# Nanobody swaps against an octopus leucine-rich repeat protein

The target was leucine-rich repeat and transmembrane domain-containing protein 2-like from Octopus vulgaris, and the sequence used may cover just one domain of it. The site was a stretch of loops toward the C-terminal end of that sequence, where hydrophobic side chains lay among charged ones.

Target sequence: MFRRTMKLMLAFMLTLYLRLFSEGHAVPDFCTKCRCNEFQTQISCASLRLITVPPAIPVNVEYLNLKNNKITNIGEQVFQNLTNLKKLELRNNEIQEIDEQAFHDLTNLKEL

Starting nanobody (VHH): EVQLVESGGGLVQAGGSLRLSCVASGITLENHILAWYRQPPGNERDWVATIVLDVGVYADSVKGRFTVSRDNAKNTLYLQMNSLEPEDTATYYCWDWQESIWGQGTLVTVSS

Modelled complex:
Amino acid sequence: MFRRTMKLMLAFMLTLYLRLFSEGHAVPDFCTKCRCNEFQTQISCASLRLITVPPAIPVNVEYLNLKNNKITNIGEQVFQNLTNLKKLELRNNEIQEIDEQAFHDLTNLKEL
Amino acid sequence: EVQLVESGGGLVQAGGSLRLSCVASGITLENHILAWYRQPPGNERDWVATIVLDVGVYADSVKGRFTVSRDNAKNTLYLQMNSLEPEDTATYYCWDWQESIWGQGTLVTVSS
């Protein structure tokens, strides 16, 4: 009886621990690399020596700053579904190639 | 009022070259995504080239023959067309992606 109770407590504590880590890690993973505001509508990845655009950009982003990095390619799906994006900063990178479809989802883009 | 005005079209022999210009007024083209489209007689408007920052992206039919560029000081988008073919005959339009506006077009006729 005593050993079974302690095993159940340890299993519960491990399950709770893994759940908290999984939830925290999964949702804001992009925002551990870049600075995001509370609603993830303003995001800065400036001056991080990035060589690629980080995956999984938050879909509510309205302002995305990628200035002053070492990005070389803008692929087809990099800005996929970012329909709220109004301003994108890409200056001072090493861009050599842009996919012809890279910007087609950016229907609200006003500033680059 | 925001306007785009194309110029530089005309009659040219196959194998020849032309440079098209698109001058903007009411906006500054710097930091805009700009494109050239063309409409062959009796056909739909087809994408030709896009410029993002200083990087050009081209339709397969014009790669190696056409070069898109811009001069921010003159607020002008250019299309250099080399090795012209009769299939390049069309009205050429510039397009500003952020403003969602077209120019009025300039006719290019390539004779054999």
């Amino acid at each position: 009886m005593f050993r079974r109770t302690m095993k159940l407590m340890l299993a519960f504590m491990l399950t709770l621990y893994l759940r908290l880590f999984s939830e925290g890690h999964a949702v804001p993973d992009f925002c551990t690399k870049c600075r995001c505001n509370e609603f993830q509508t303003q995001i800065s990845c400036a001056s991080l020596r990035l060589i690629t655009v980080p995956p999984a950009i938050p879909v509510n982003v309205e302002y995305l700053n990628l200035k002053n990095n070492k990005i070389t390619n803008i692929g087809e799906q990099v800005f996929q579904n970012l329909t709220n994006l109004k301003k994108l900063e890409l200056r001072n990178n090493e861009i050599q190639e842009i996919d012809e479809q890279a910007f087609h989802d950016l229907t609200n883009l006003k500033e680059l | 009022e925001v306007q785009l005005v194309e110029s530089g079209g005309g009659l040219v022999q196959a194998g020849g070259s032309l440079r098209l210009s698109c001058v903007a007024s009411g906006i500054t083209l710097e930091n805009h995504i700009l494109a050239w489209y063309r409409q062959p007689p009796g056909n739909e408007r087809d994408w030709v080239a896009t410029i993002v920052l200083d990087v050009g992206v081209y339709a397969d039919s014009v790669k190696g023959r056409f070069t898109v560029s811009r001069d921010n000081a003159k607020n002008t988008l250019y299309l250099q067309m080399n090795s012209l073919e009769p299939e390049d005959t069309a009205t050429y339009y510039c397009w500003d992606w952020q403003e969602s506006i077209w120019g009025q077009g300039t006719l290019v006729t390539v004779s054999s």

All structures and binding changes here were computed with a model, and none was measured. Numbering runs sequentially along each chain and follows no antibody scheme.

At the start, the binder's I33 in CDR1 and V52, L53, V55 and V57 in CDR2 covered a hydrophobic patch formed by target L90, I95, I98, F103 and L112. Binder E30 and N31 added polar contacts from CDR1, while W97 and Q98 in CDR3 reached target L106 and K110. Framework residue W47 lay against target E100.

Every swap below was made in the binder. Each mutant was built from the incumbent, meaning the best design up to that point, and compared with it.

## CDR1, CDR2 and the hydrophobic patch

N31D+V52L was a poorer predicted binder than the starting design. Binder N31 had hydrogen-bonded to target R91 and met L112 through both packing and a backbone hydrogen bond, while binder V52 had rested on target I98 and F103. Aspartate might seem a natural partner for arginine, and leucine adds only one carbon to valine. However, the mutant could not be placed reliably on the target, so there were no new contacts to show which swap was responsible.

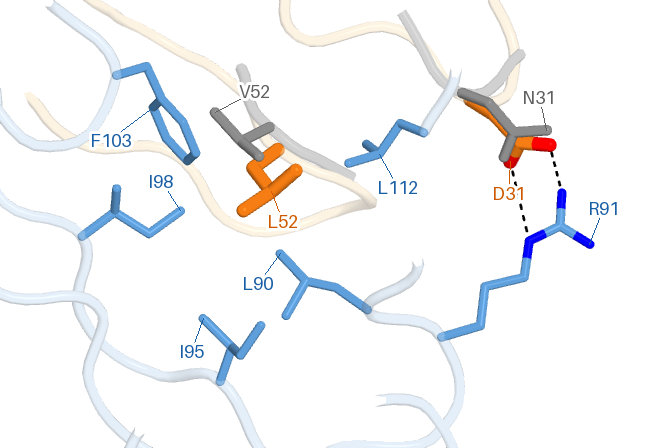
V52L and N31D near target R91, I98, F103 and L112, with old side chains in gray, new ones in orange and target residues in blue. Each close-up shows one of several predicted models, with close polar atoms joined by dashes; the text counts only contacts that most of the models share.

I33E also gave a poorer predicted binder. The isoleucine had sat against target F103 and L112, and no trustworthy complex emerged with glutamate. A likely reason was the cost of pulling a carboxylate out of water and setting it against two nonpolar side chains.

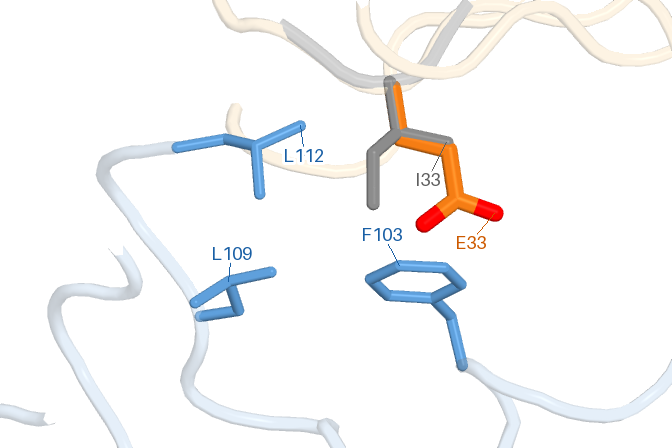
I33E laid onto the earlier design's pose, beside target F103, L109 and L112.

With L53V+V57F, the nanobody became a poorer predicted binder. In CDR2, L53 had reached target L90, R91 and L112, and V57 had touched target I98 and E100. Both swaps kept the surface hydrophobic, yet the binding geometry became uncertain. Valine may have fallen short or phenylalanine may have crowded its neighbours, but the pair could not separate those possibilities.

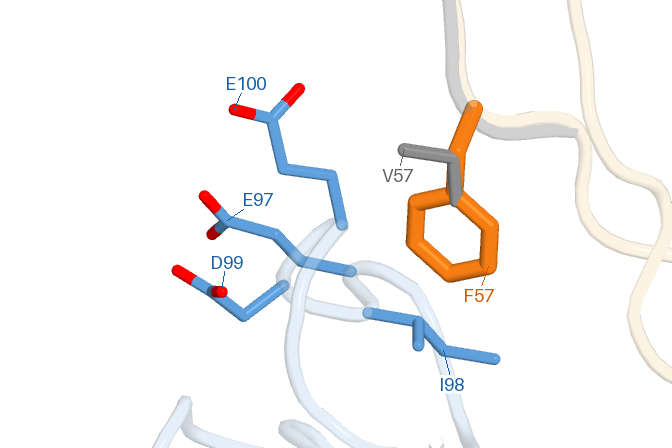
V57F overlaid on the earlier design's pose, with target E97, I98, D99 and E100.

V55P+Y58F came out as a poorer predicted binder. Binder V55 had covered target I95 and I98, whereas Y58 had made no lasting contact with the target. Proline restricts the backbone and removes an amide hydrogen, so it may have distorted CDR2. With no dependable model of the new interface, the loss of the tyrosine hydroxyl could not be ruled out either.

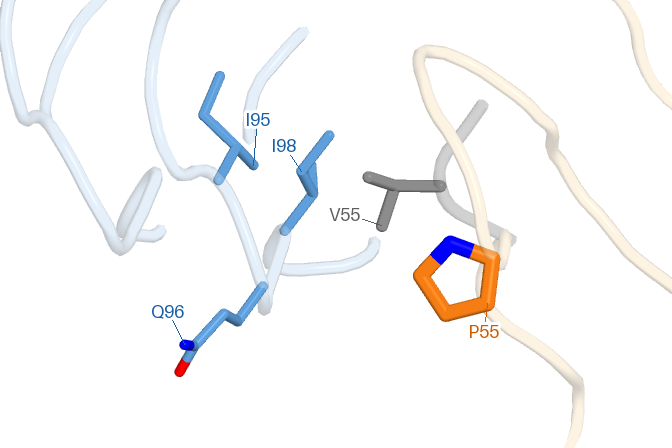
V55P superimposed on the earlier design's pose, next to target I95, Q96 and I98.

## The patch and its CDR3 border

Combining V52Y+W97Q produced a poorer predicted binder. The first swap put a large aromatic ring where a compact valine had met target I98 and F103. The second replaced the indole lying on target L106 with a smaller, polar amide. Crowding at one position and lost packing at the other were both plausible, although the mutant's placement was too uncertain to confirm either.

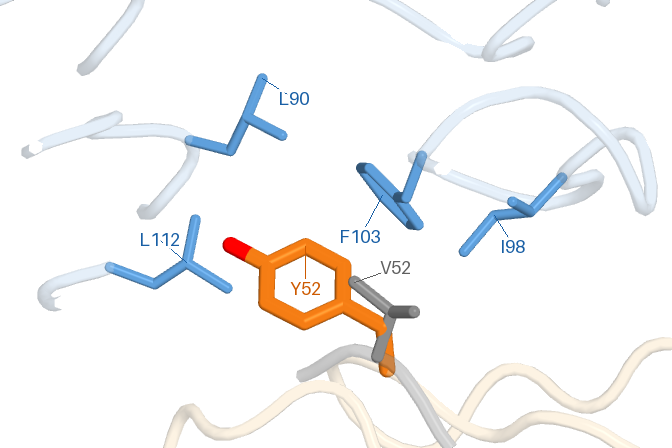
V52Y among target L90, I98, F103 and L112.

I33V was a poorer predicted binder as well. Valine keeps isoleucine's branching and hydrophobic character with one carbon fewer, yet the model no longer settled on a convincing complex. This suggested that the full reach of isoleucine toward target F103 and L112 mattered.

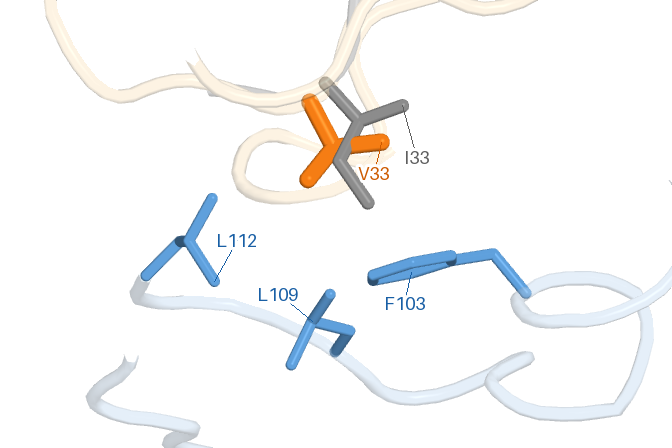
I33V beside target F103, L109 and L112.

The mutant E30D+Q98V proved a poorer predicted binder. Binder E30 had formed a salt bridge with target R91, and binder Q98 had lain along target K110. Both swaps shortened a side chain, and valine also gave up an amide suited to the polar surroundings of a lysine. No reliable contacts were available afterward, so this mutant alone could not assign the blame.

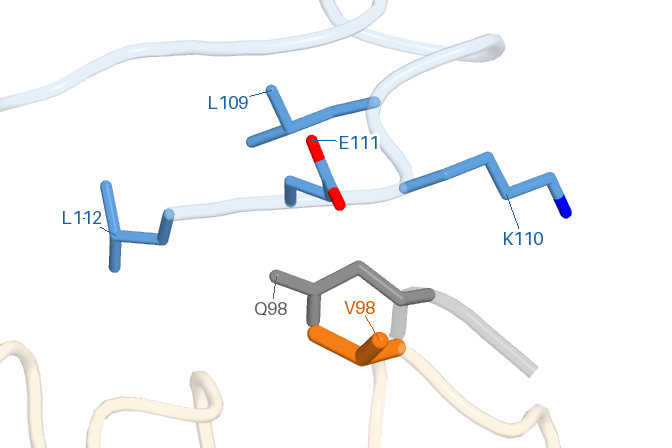
Q98V with target L109, K110, E111 and L112.

I33R+V57I made a poorer predicted binder, leaving the starting design as the incumbent. V57I added a little bulk beside target I98 and E100, while I33R brought a long, charged side chain to target F103 and L112. The resulting complex was ill-defined. The earlier single swaps at binder position 33 made arginine the likelier culprit, though it was not tested alone.

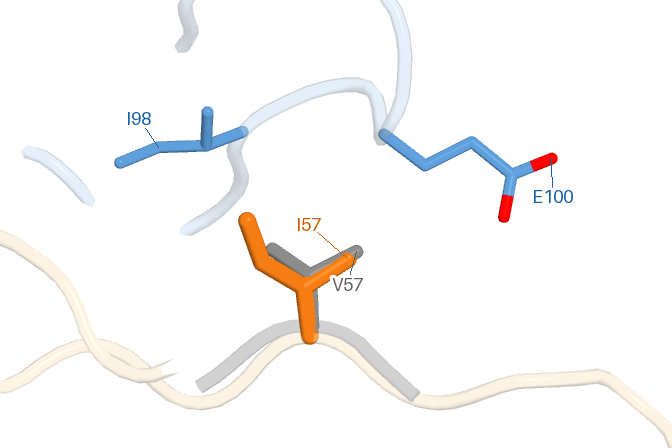
V57I next to target I98 and E100.

## Around target R91 and L112

E30D+N31T was a better predicted binder and became the incumbent. Binder D30 kept the salt bridge to target R91. Binder T31 kept the backbone-to-backbone hydrogen bond with target L112, but it leaned on E111 instead of L112 and lacked asparagine's hydrogen bond to R91. Elsewhere, binder L53 lost its contact with target R91.

The branched threonine may have favored an extended backbone suited to pairing with the target's, but the contacts did not clearly explain the gain. E30D had now appeared in both a losing and a winning pair, which showed how little a double mutant says about either swap alone.

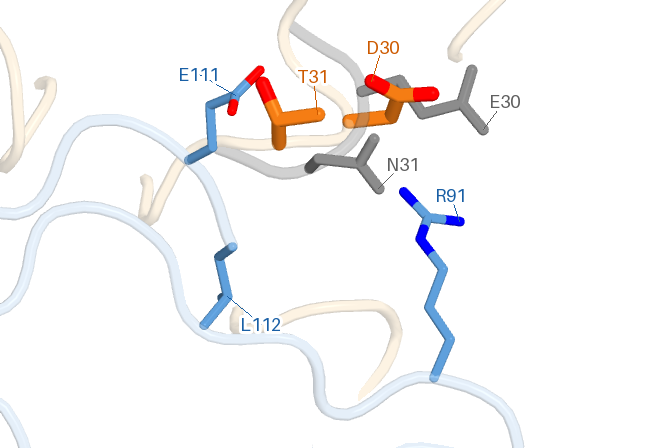
N31T and E30D with target R91, E111 and L112.

On that new background, I33A was a far poorer predicted binder. The incumbent's I33 had pressed against target F103, and with alanine the nanobody had no well-defined position on the target. A lone methyl group probably left a gap over the aromatic ring, in line with the earlier valine result.

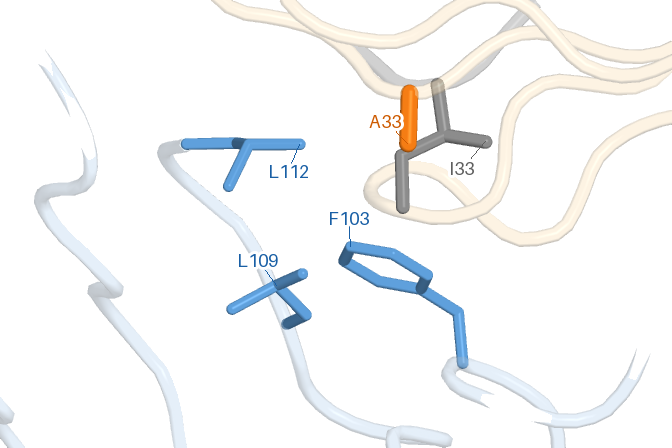
I33A near target F103, L109 and L112.

L53R+V57A yielded a much poorer predicted binder, and both swaps were dropped. Binder L53 had been nestled against target L90 and L112, and binder V57 against target I98 and E100. Arginine would have brought a positive charge onto two leucines and close to target R91, while alanine removed some packing surface. Either could have hurt, and the modelled complex was too doubtful to distinguish them.

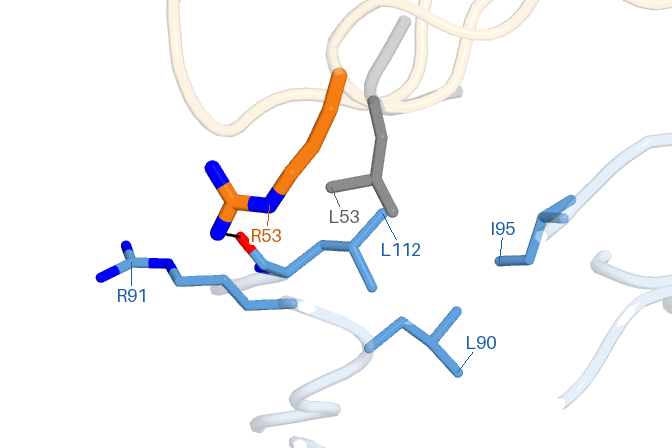
L53R among target L90, R91, I95 and L112.

## Around target F103 and L106

W97K gave a far better predicted binder and was carried forward. In the incumbent, binder W97 had rested on target H104 and hydrogen-bonded to the backbone of L106. Lysine instead donated a hydrogen bond to the backbone of target F103 and lay against both F103 and L106.

Lysine has a flexible hydrocarbon stem beneath its charged tip. The stem apparently fitted along these nonpolar residues better than the rigid indole had, while delivering the amine to a backbone carbonyl. No salt bridge was involved.

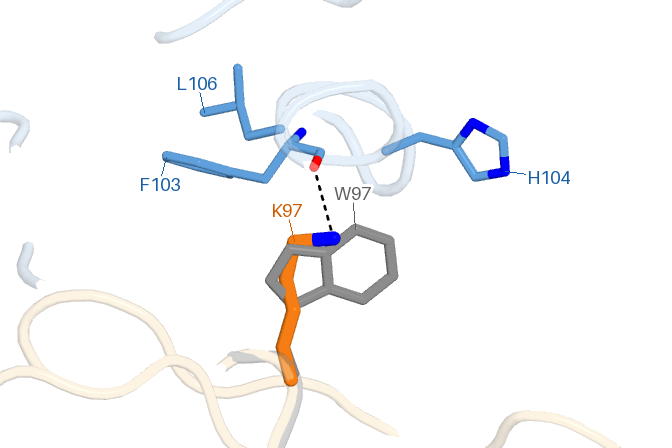
W97K with target F103, H104 and L106.

K97T was a far poorer predicted binder, so lysine stayed. Threonine made no persistent contact with the target, losing both the hydrogen bond to target F103 and the packing on F103 and L106. It can donate a hydrogen bond too, but was presumably too short to do so from this part of CDR3.

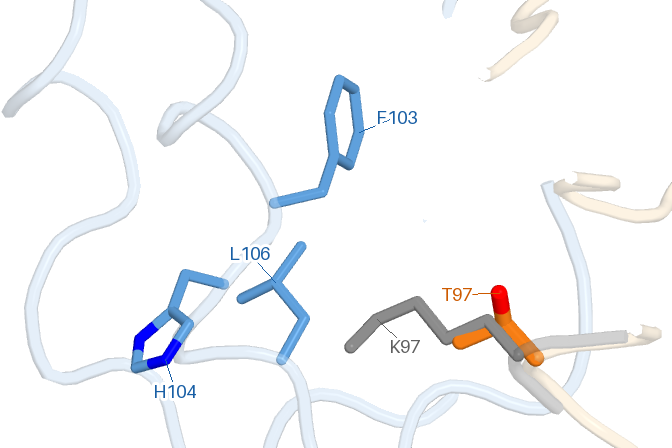
K97T beside target F103, H104 and L106.

I33K turned the incumbent into a much poorer predicted binder. The isoleucine's contacts with target F103 and L112 gave way to no credible arrangement. Binder positions 33 and 97 both bordered target F103, yet lysine suited only 97, perhaps because at 33 its charged tip found neither water nor a hydrogen-bond acceptor.

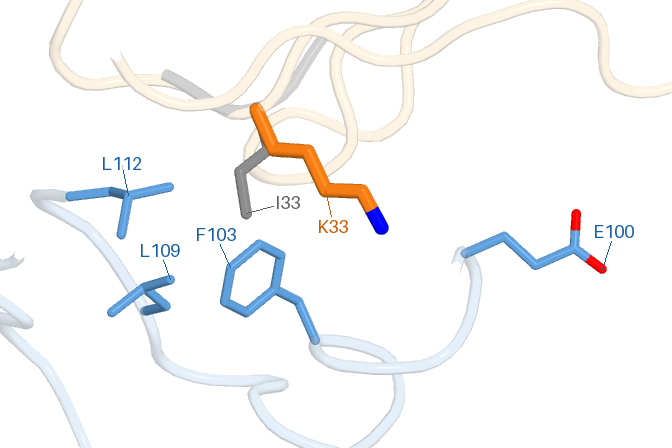
I33K near target E100, F103, L109 and L112.

## CDR2 and the surface from target L90 to E100

L29I+V57A was a better predicted binder and took over as the incumbent. Binder position 29 had no consistent target contact as either leucine or isoleucine. Binder A57 only grazed target I98, where valine had touched both I98 and E100. The gains appeared elsewhere: binder D30 picked up a backbone hydrogen bond to target R91 and regained the salt bridge, which had lapsed in the preceding incumbent's model. Binder L53 also touched target R91 again.

A small shift in CDR1 or in the seating of the whole nanobody could have explained this, but neither swap could be credited alone. The tolerance of alanine here did point toward L53R as the main problem in L53R+V57A.

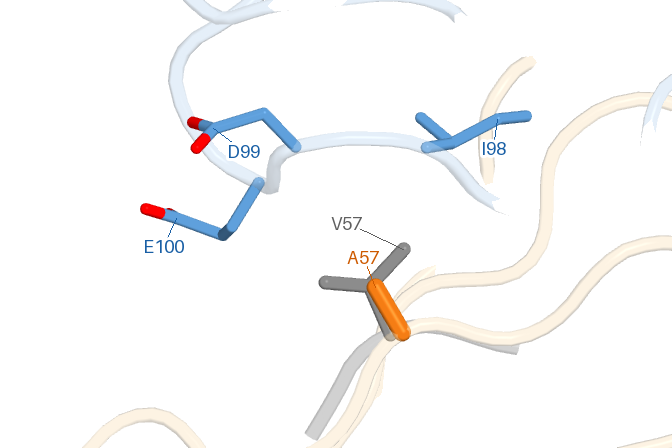
V57A with target I98, D99 and E100.

V52E+L53P was a far poorer predicted binder and was discarded. Binder V52 had contacted target I98, F103 and L112, and binder L53 had contacted target L90, R91 and L112. The mutant could not be positioned with any certainty. Glutamate probably put a charge into the hydrophobic patch, while proline removed leucine's reach and may have bent CDR2.

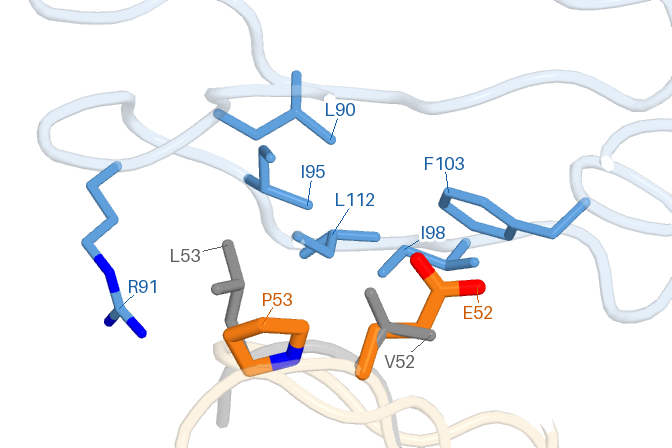
V52E and L53P laid onto the earlier design's pose, with target L90, R91, I98, F103 and L112.

## The whole interface

The best design overall was L29I+E30D+N31T+V57A+W97K. It was a far better predicted binder than the start, although its interface was modelled with only moderate confidence.

Final sequence: EVQLVESGGGLVQAGGSLRLSCVASGITIDTHILAWYRQPPGNERDWVATIVLDVGAYADSVKGRFTVSRDNAKNTLYLQMNSLEPEDTATYYCWDKQESIWGQGTLVTVSS

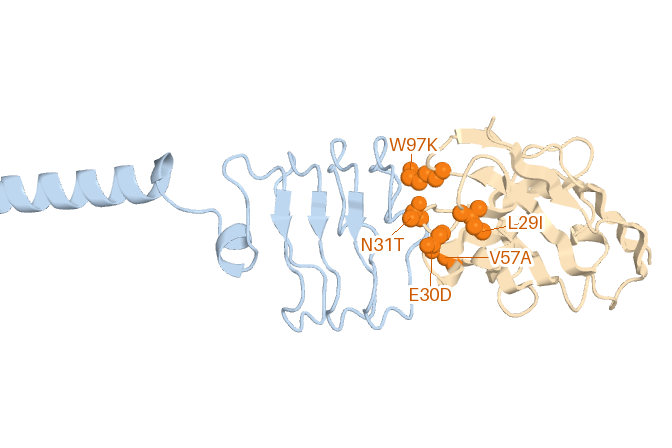
The whole final complex, with the target in pale blue, the binder in pale orange and the side chains that differ from the start as orange spheres.

The predictions favored a binder with medium-sized aliphatic side chains over the target's hydrophobic patch. The clearest case was binder I33 on target F103 and L112, where every smaller or charged replacement lost. Binder V52, L53 and V55 completed that surface, though they were only ever changed in double mutants. Position 57 could be as small as alanine, at least alongside L29I.

Around that core, the predictions favored polar groups that could reach a partner. The best supported was binder K97, long and flexible enough to lie along target F103 and L106 and bond to the backbone. In CDR1, the preferred pair was an acidic D30 facing target R91 and a small T31 pairing with the backbone of target L112. Binder W47 and Q98 still rested on target E100 and K110, while framework R70 sat close to target R91, a possible repulsion that went untested.

What the predictions argued against was charge or lost volume at binder position 33 and a short side chain at 97. Less certainly, they also disfavored charge, aromatic bulk or proline in the CDR2 positions covering the patch.